Design review of a nanobody against rice ketol-acid reductoisomerase

The site poses a problem of mixed chemistry: a binder must cover leucine, valine and phenylalanine side chains on helices and strands while accommodating nearby acidic groups and a strand's exposed backbone. The target is the N-terminal Rossmann domain of chloroplastic ketol-acid reductoisomerase from Oryza sativa subsp. japonica. Every structure and every effect on binding described here is predicted by computation, not measured.

Target sequence: VRGGRNLFPLLPEAFKGIKQIGVIGWGSQGPAQAQNLRDSLAEAKSDIVVKIGLRKGSKSFDEARAAGFTEESGTLGDIWETVSGSDLVLLLISDAAQADNYEKIFSHMKPNSILGLSHGFLLGHLQSAGLDFPKNISVIAVCPKGMGPSVRRLYVQGKEINGAGINSSFAVHQDVDGRATDVALGWSVALGSPFTFAT

Starting nanobody, 118 residues: QVQLVQSGGGLVQAGGSLRLSCAASVRGFLFLDMGWYRQAPGKQRELVADIKHDDSTKYADSGKGRFTISRDNAKNTVYLQMNRLKPEDTAVYYCHARNILLPTDEAWGQGTQVTVSS

The two are predicted to dock like this:
């Protein structure tokens, strides 16, 4: 038995306590991850909201709207409101933007919410400065093993072919309430990963 | 890797009952297929019951109608309720878990002796 669409029924329990997932950024990974999450949660009949958070004035608002994320439906908004309203925050902005903004991002996160990263930049950045994440949040990583467009394309192909999709790796850095692994694996499943590897 | 800790074995008279417990010490319990196996002296290890991640269950004929497997996700624990025990149920019972998403994450519990006296 392997991961894939047959596991979407587990998503509501894997994401227990999550009412909103904030996807922060619309760059390389943001479009694919947001669309995959929305589609997977809809198939699982989950009410969890996927909301895109972008900086005021960003040209990416038009691209997010074209993908069906809108202010009117509560699925698109500014970055700070989105972070503050989310139970799972997927930080999919550039490395430079992460380095410039992590303090403000942390300050807007709800206690006991979960920070999700898609590669190790911020962890390494903080460690090199002798810093760590706030102790009142969980921190996980799920790293699809492909570029953003492939993550979306293979997800769509997986609707027709069992086992299609990009595999992911995952890690748990910090787990404040025992949910971190289930959320990381749920995130990987929702992206369409047939298998996930611990790192 | 998943790690499994078993409890609940022992000596019981024929016709009695025991409940075996298997607690998973690693997270990701929601994605585990789990089961109970047993091995009597001189015999091969055999399936007793399994419970999949979707809560579907399967029972070996030897315990069907007498044994019940269940899971408690809040406690990360799988149980085997064994009723109307017979001397032929005497064996070491092993809990097994396999993660359905993480292809190399599989474990066995340490084993617990069940002895049914006549």
């Amino acid at each position: 038995v392997r991961g894939g669409r047959n596991l979407f029924p587990l998503l509501p329990e894997a994401f227990k306590g999550i009412k909103q997932i904030g996807v922060i950024g619309w760059g390389s990974q943001g479009p694919a991850q947001a669309q995959n999450l929305r589609d997977s949660l809809a198939e699982a009949k989950s009410d969890i909201v996927v909301k895109i958070g972008l900086r005021k004035g960003s040209k990416s608002f038009d691209e997010a709207r074209a993908a069906g994320f809108t202010e009117e439906s509560g699925t698109l908004g500014d970055i700070w409101e989105t972070v503050s309203g989310s139970d799972l925050v997927l930080l999919l902005i550039s490395d430079a933007a992460q380095a410039d903004n992590y303090e403000k991002i942390f300050s807007h996160m709800k206690p006991n919410s979960i920070l999700g990263l898609s590669h190790g930049f911020l962890l390494g950045h903080l460690q090199s400065a002798g810093l760590d994440f706030p102790k009142n949040i969980s921190v996980i990583a799920v790293c699809p093993k492909g570029m953003g467009p492939s993550v979306r394309r293979l997800y769509v192909q997986g609707k027709e072919i069992n086992g299609a999709g990009i595999n992911s790796s995952f890690a748990v850095h910090q787990d404040v309430d025992g949910r971190a692994t289930d959320v990381a694996l749920g995130w990987s499943v929702a992206l369409g990963s047939p298998f996930t590897f611990a790192t | 890797q998943v790690q499994l800790v078993q409890s609940g074995g022992g000596l019981v008279q024929a016709g009695g009952s025991l409940r075996l417990s298997c607690a998973a010490s690693v997270r990701g319990f929601l994605f585990l297929d789990m089961g109970w196996y047993r091995q009597a002296p001189g015999k091969q290890r055999e399936l007793v019951a399994d419970i999949k991640h979707d809560d579907s269950t399967k029972y070996a004929d030897s315990g069907k109608g007498r044994f019940t497997i269940s899971r408690d996700n809040a406690k990360n624990t799988v149980y085997l309720q064994m009723n109307r025990l017979k001397p032929e149920d005497t064996a070491v019972y092993y809990c097994h878990a396999r993660n359905i998403l993480l292809p190399t994450d599989e474990a066995w519990g340490q084993g617990t002796q069940v002895t049914v006296s006549s």

Numbering runs sequentially along each chain, without an antibody scheme. Swaps are always in the nanobody, and the residues they touch belong to the target. Each round modifies the baseline, the best design so far, and is judged against it.

Round 1 is p.Leu30Ile/p.Ile100Val. In CDR1, Leu30 rests on the target's helical Leu10, Glu13 and Ala14; in CDR3, Ile100 rests on Leu7. The pair outperforms the starting design in silico and becomes the baseline. Ile30 keeps Glu13 and Ala14, and Val100 keeps Leu7. Compact, branched side chains may fit this helix better, though the contacts show no gain and neither swap is tested alone.

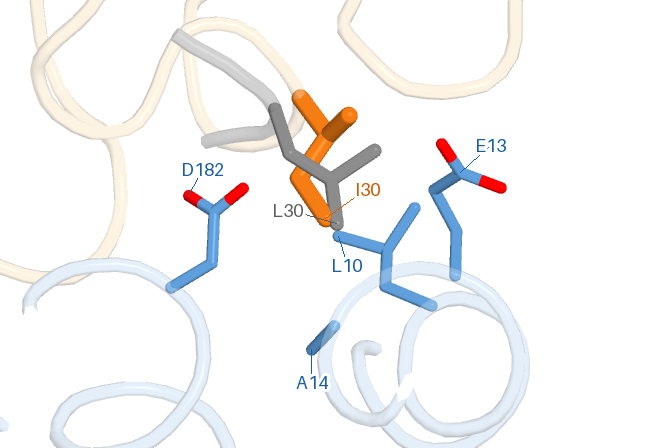
The p.Leu30Ile swap near target Leu10, Glu13, Ala14 and Asp182, with the old side chain gray, the new one orange and target residues blue. Dashes in these pictures mark polar contacts in a single prediction; the text follows the consensus of the predictions, so the two can differ.

Round 2, p.Arg27Met/p.Ile30His, changes CDR1 where Arg27 grazes target Thr181 and Ile30 meets Glu13 and Ala14. It comes out far behind in the prediction, with no reliable placement on the target. A polar ring may suit position 30 poorly, but the lost arginine could also matter.

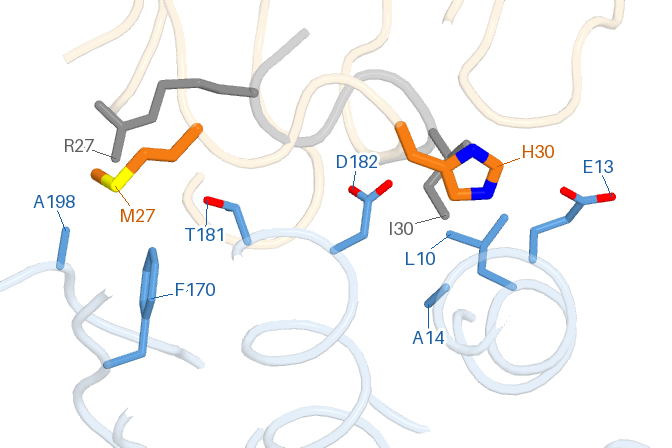
The p.Arg27Met/p.Ile30His swaps, with target residues including Glu13, Ala14 and Thr181.

Round 3 combines p.Ile30Glu/p.Leu102Tyr. Ile30 lies against target Glu13 and Ala14, and CDR3's Leu102 against Phe170, Leu185 and Thr196. The variant underperforms badly in silico, and its docking is uncertain. Glutamate could be repelled by target Glu13, while tyrosine may crowd the hydrophobic patch.

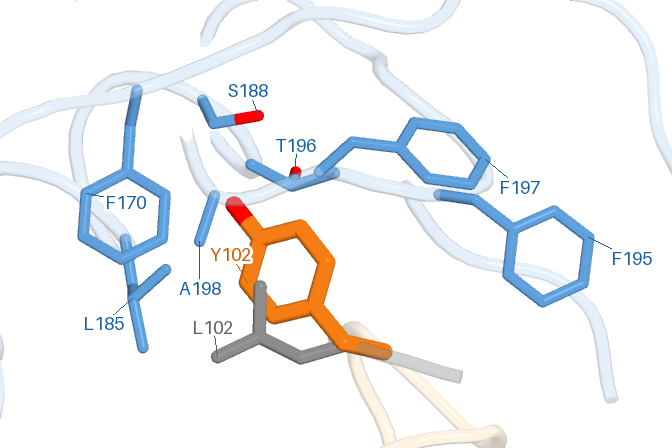
The p.Leu102Tyr swap laid onto the earlier pose, near target Phe170, Leu185, Thr196 and Phe197.

Round 4 makes the single swap p.Leu102Ile at that same contact with target Phe170, Leu185 and Thr196. It comes out ahead in the prediction and is carried forward. Ile102 retains Phe170 and Leu185 but leaves Thr196, and binder Phe31 gains a contact with Ala14. Since size and hydrophobicity hardly change, shape is the likely cause.

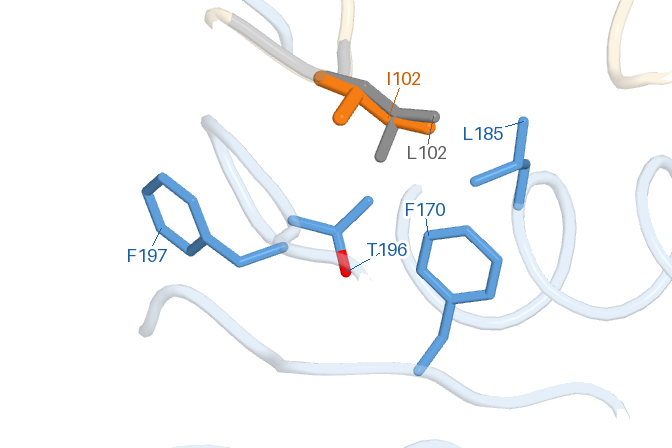
The p.Leu102Ile swap beside target Phe170, Leu185, Thr196 and Phe197.

Round 5 tries p.Ile30Glu/p.Phe31Ile. Ile30 touches target Glu13 and Ala14, while Phe31 spans two helices through Leu10, Ala14, Leu185 and Val189. In silico, this underperforms by a wide margin, and no dependable pose emerges. Glutamate again faces an acidic neighbor, and isoleucine may be too short to replace the bridging ring.

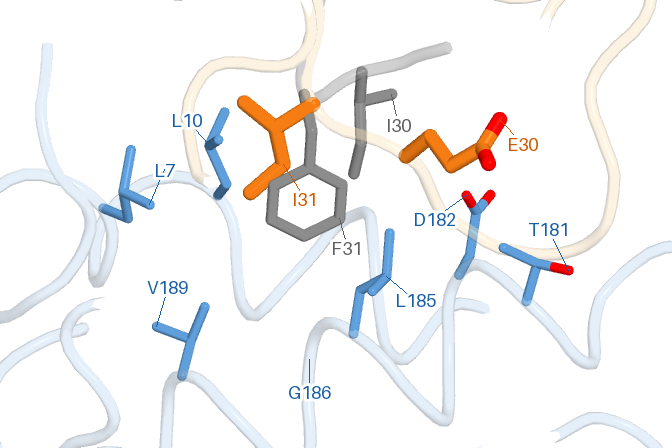
The p.Ile30Glu/p.Phe31Ile swaps laid onto the earlier pose, among target residues including Leu10, Asp182, Leu185 and Val189.

Round 6 is p.Val100Leu/p.Leu101Phe. Val100 sits on target Leu7. Leu101 contacts Leu7, Leu185, Val189, Phe195 and Thr196, and forms a backbone-to-backbone hydrogen bond with that last strand residue. The prediction puts the variant far behind. Phe101 keeps all of this and adds Ser188, Ser193 and Pro194, binder Phe31 reaches Leu7, and Leu100 only brushes Leu7 and Phe195. The broader contact may reflect crowding rather than better fit.

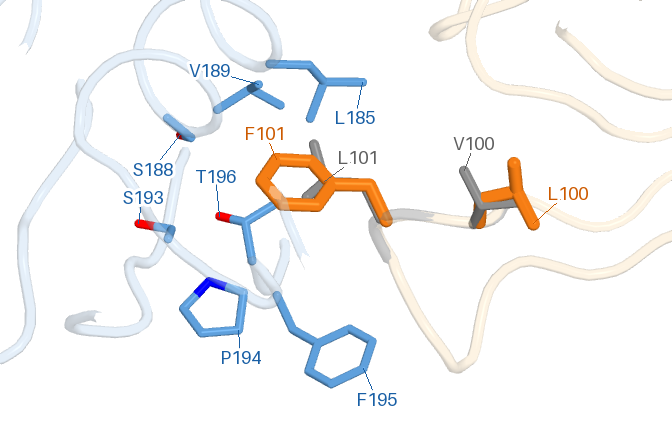
The p.Val100Leu/p.Leu101Phe swaps, with target residues including Leu185, Val189, Phe195 and Thr196.

Round 7, p.Arg98His/p.Val100Phe, alters CDR3 where Arg98 skims target Val1 and Val100 meets Leu7. It underperforms heavily in silico, without a trustworthy binding geometry. Excess bulk at position 100 would fit round 6 too, although neither round isolates it.

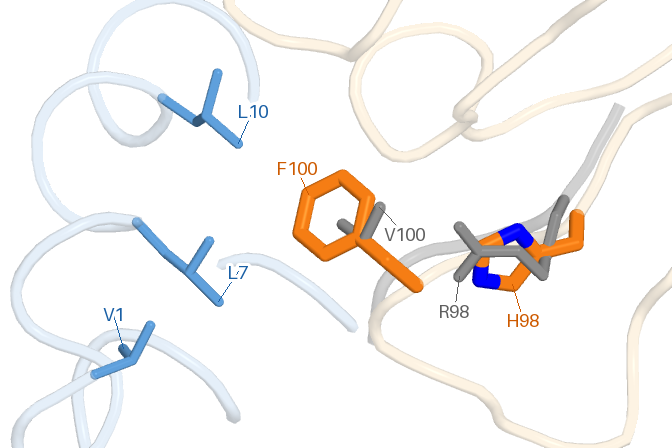
The p.Arg98His/p.Val100Phe swaps near target Val1, Leu7 and Leu10.

Round 8 introduces p.Gly28Asp/p.His53Asp. Gly28 lightly touches the target helix at Thr181, Asp182 and Leu185, and CDR2's His53 lies on Leu7 and Leu10. The pair comes out far behind, and the prediction cannot settle on a pose. Plausibly, one carboxylate is repelled by target Asp182 and the other is costly to bury against leucines.

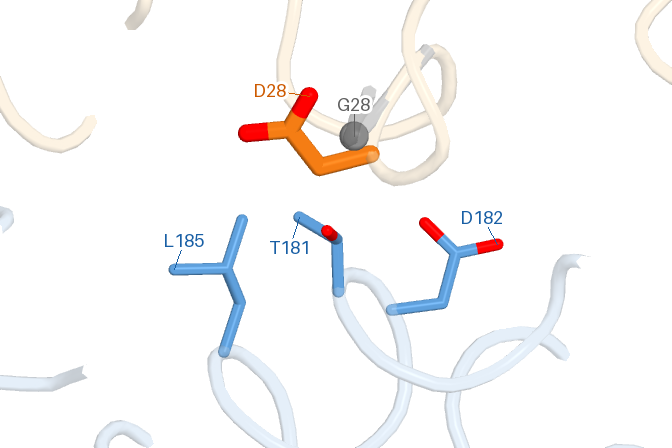
The p.Gly28Asp swap laid onto the earlier pose, beside target Thr181, Asp182 and Leu185.

Round 9 tests p.Phe29Leu, at a residue that only grazes target Asp182. This underperforms the baseline in silico. Leu29 makes no consistent target contact. So small a loss explains little; phenylalanine may instead support the shape of CDR1.

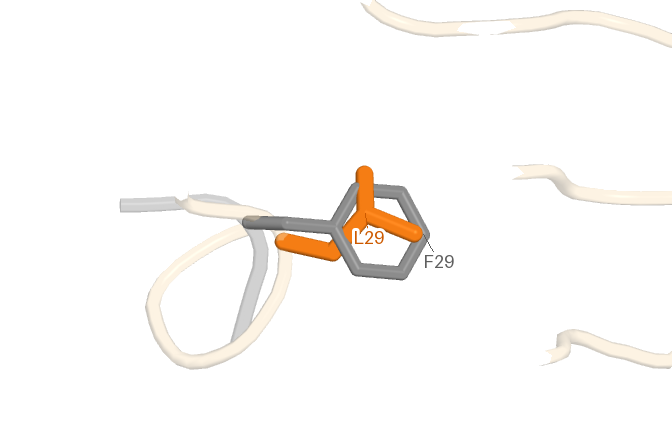
The p.Phe29Leu swap, with no target residue close enough to be drawn.

Round 10 pairs p.Phe29Lys/p.Ile30Trp, replacing the light touch on target Asp182 and the packing against Glu13 and Ala14. The variant lands far behind in the prediction and cannot be placed with confidence. Lysine might unsettle the loop, and tryptophan may be too large for position 30.

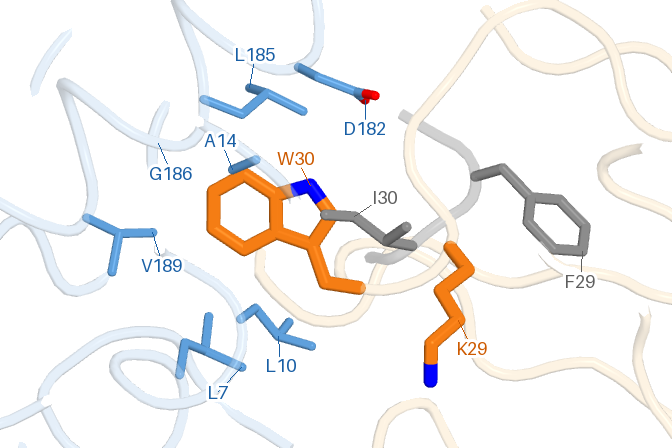
The p.Phe29Lys/p.Ile30Trp swaps laid onto the earlier pose, with target residues including Leu10, Ala14, Asp182 and Leu185.

Round 11 is p.Phe29Trp/p.Asn99Ile. Both original residues are marginal contacts, Phe29 with target Asp182 and Asn99 with Leu185. In silico, the pair underperforms sharply. Trp29 makes a backbone hydrogen bond to Asp182, and Ile99 still just brushes Leu185. Binder Ile30 trades Ala14 for Leu10 and Asp182, also making a backbone hydrogen bond to the latter, while binder Leu101 loses Phe195. The loops appear to shift, perhaps sacrificing useful packing.

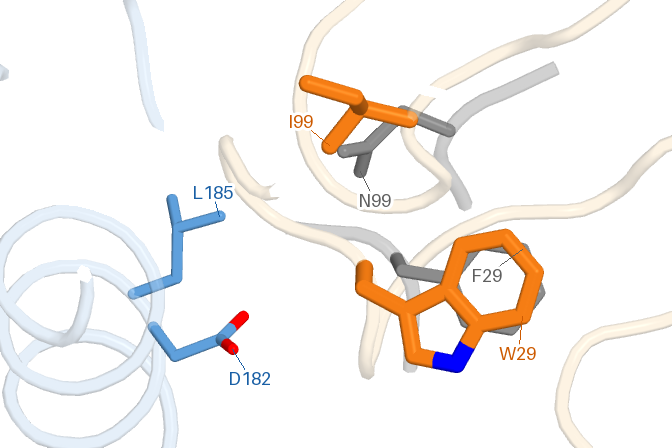
The p.Phe29Trp/p.Asn99Ile swaps beside target Asp182 and Leu185.

Round 12 makes p.Arg27Asn/p.Gly28Ser, where Arg27 rests on target Thr181 and Gly28 skims Thr181, Asp182 and Leu185. It comes out about level in the prediction, so the baseline stays. Asn27 lightly touches Asp175, Gly178, Thr181 and Asp182, and Ser28 keeps glycine's contacts. This edge seems to tolerate small, neutral polar groups.

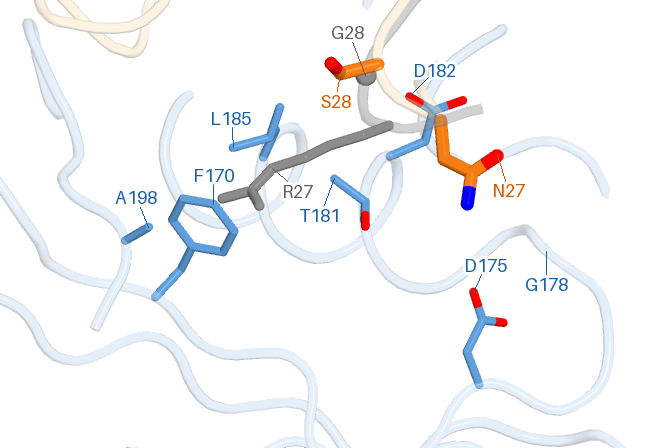
The p.Arg27Asn/p.Gly28Ser swaps, with target residues including Asp175, Gly178, Thr181 and Asp182.

Round 13, p.Phe31Trp/p.Leu101Lys, changes Phe31, on target Leu10, Ala14, Leu185 and Val189, and Leu101, which reaches from Leu7 across Leu185 and Val189 to Phe195 and Thr196. The variant underperforms in silico. Trp31 adds Gly186 and a hydrogen bond to Asp182. Lys101 keeps the Thr196 backbone bond, touches Ser188 and bonds to the Ser193 backbone, but loses Leu185 and Phe195. The new bonds probably fail to repay lost packing and a partly buried charge.

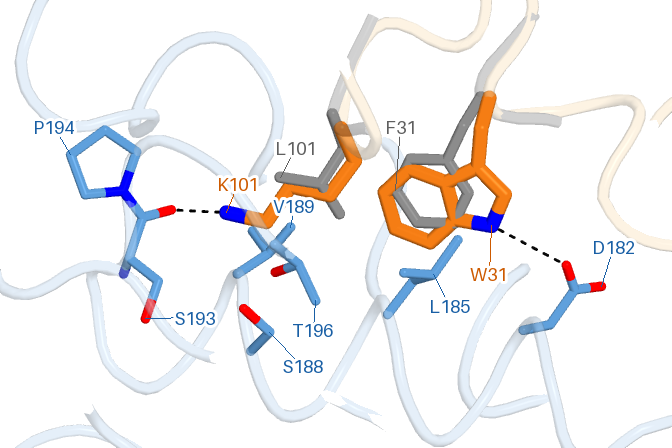
The p.Phe31Trp/p.Leu101Lys swaps, with target residues including Asp182, Leu185, Ser193 and Thr196.

Round 14, p.Phe31Tyr, adds a hydroxyl to the ring lying on target Leu10, Ala14, Leu185 and Val189. The prediction places it behind the baseline. Tyr31 touches Asp182 and hydrogen-bonds to the backbone of Asp182 and Gly186, but gives up Ala14 and Val189. Satisfying the hydroxyl may pull the ring from its hydrophobic seat.

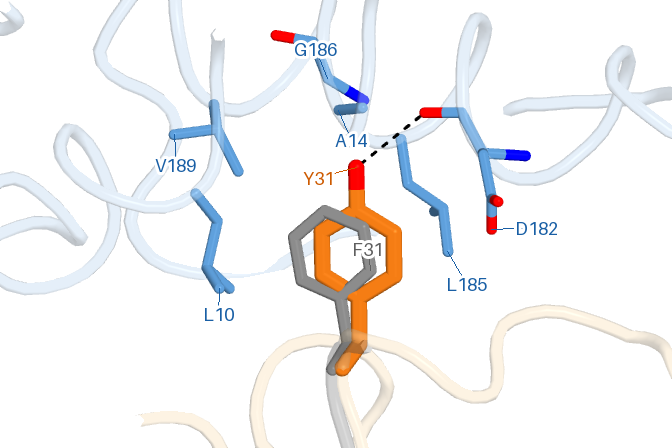
The p.Phe31Tyr swap among target Leu10, Ala14, Asp182, Leu185, Gly186 and Val189.

Round 15 is p.His53Phe/p.Leu101Ile. His53 covers target Leu7 and Leu10, and Leu101 packs against Leu7, Leu185, Val189, Phe195 and Thr196. The pair outperforms the baseline in silico and replaces it. Phe53 covers the same leucines, while Ile101 stops packing on Thr196 but keeps the backbone bond and its other partners. Binder Arg98 now approaches target Arg2, a potentially repulsive pairing. A less polar ring and a strand-favoring isoleucine could each help, but their contributions cannot be separated.

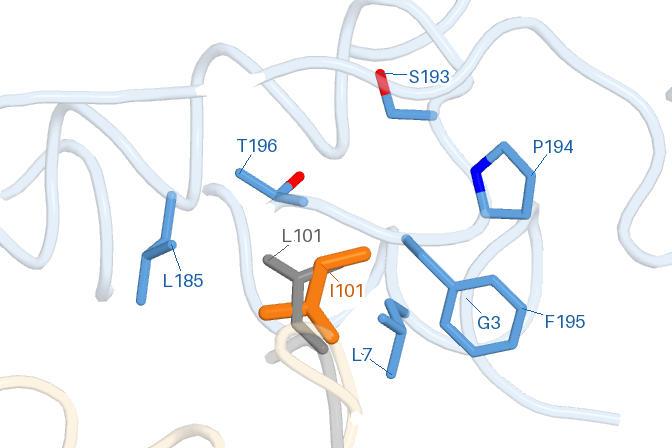
The p.Leu101Ile swap, with target residues including Leu7, Leu185, Phe195 and Thr196.

The best design overall carries p.Leu30Ile/p.His53Phe/p.Ile100Val/p.Leu101Ile/p.Leu102Ile. It comes out far ahead of the start in the prediction, with a confidently modelled interface.

Final sequence: QVQLVQSGGGLVQAGGSLRLSCAASVRGFIFLDMGWYRQAPGKQRELVADIKFDDSTKYADSGKGRFTISRDNAKNTVYLQMNRLKPEDTAVYYCHARNVIIPTDEAWGQGTQVTVSS

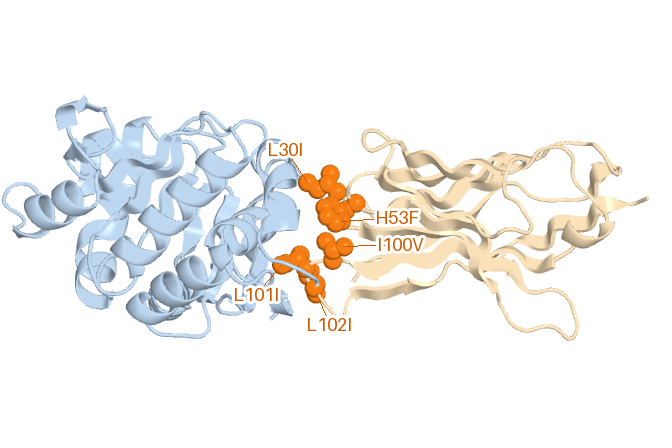
The whole final complex, with the target pale blue, the binder pale orange and side chains that differ from the start shown as orange spheres.

The predictions favor closely fitted hydrophobic side chains on this target. In CDR3, that means Val100 on target Leu7, Ile101 among Leu7, Leu185, Val189 and Phe195 with its backbone bonded to Thr196, and Ile102 on Phe170 and Leu185. Binder Pro103, never varied, covers Phe195 and Phe197. In the other loops, they favor Ile30 against target Glu13 and Ala14, Phe31 bridging Leu10, Ala14 and Leu185, and Phe53 over Leu7 and Leu10. Binder Phe29 is worth keeping despite its scant contact, while positions 27 and 28 accept small neutral residues.

The predictions discourage acids at binder positions 28, 30 and 53, extra bulk at 30 and 100 to 102, and lysine at 101, though that evidence comes from paired swaps. They also discourage trading hydrophobic packing for hydrogen bonds, most clearly at position 31.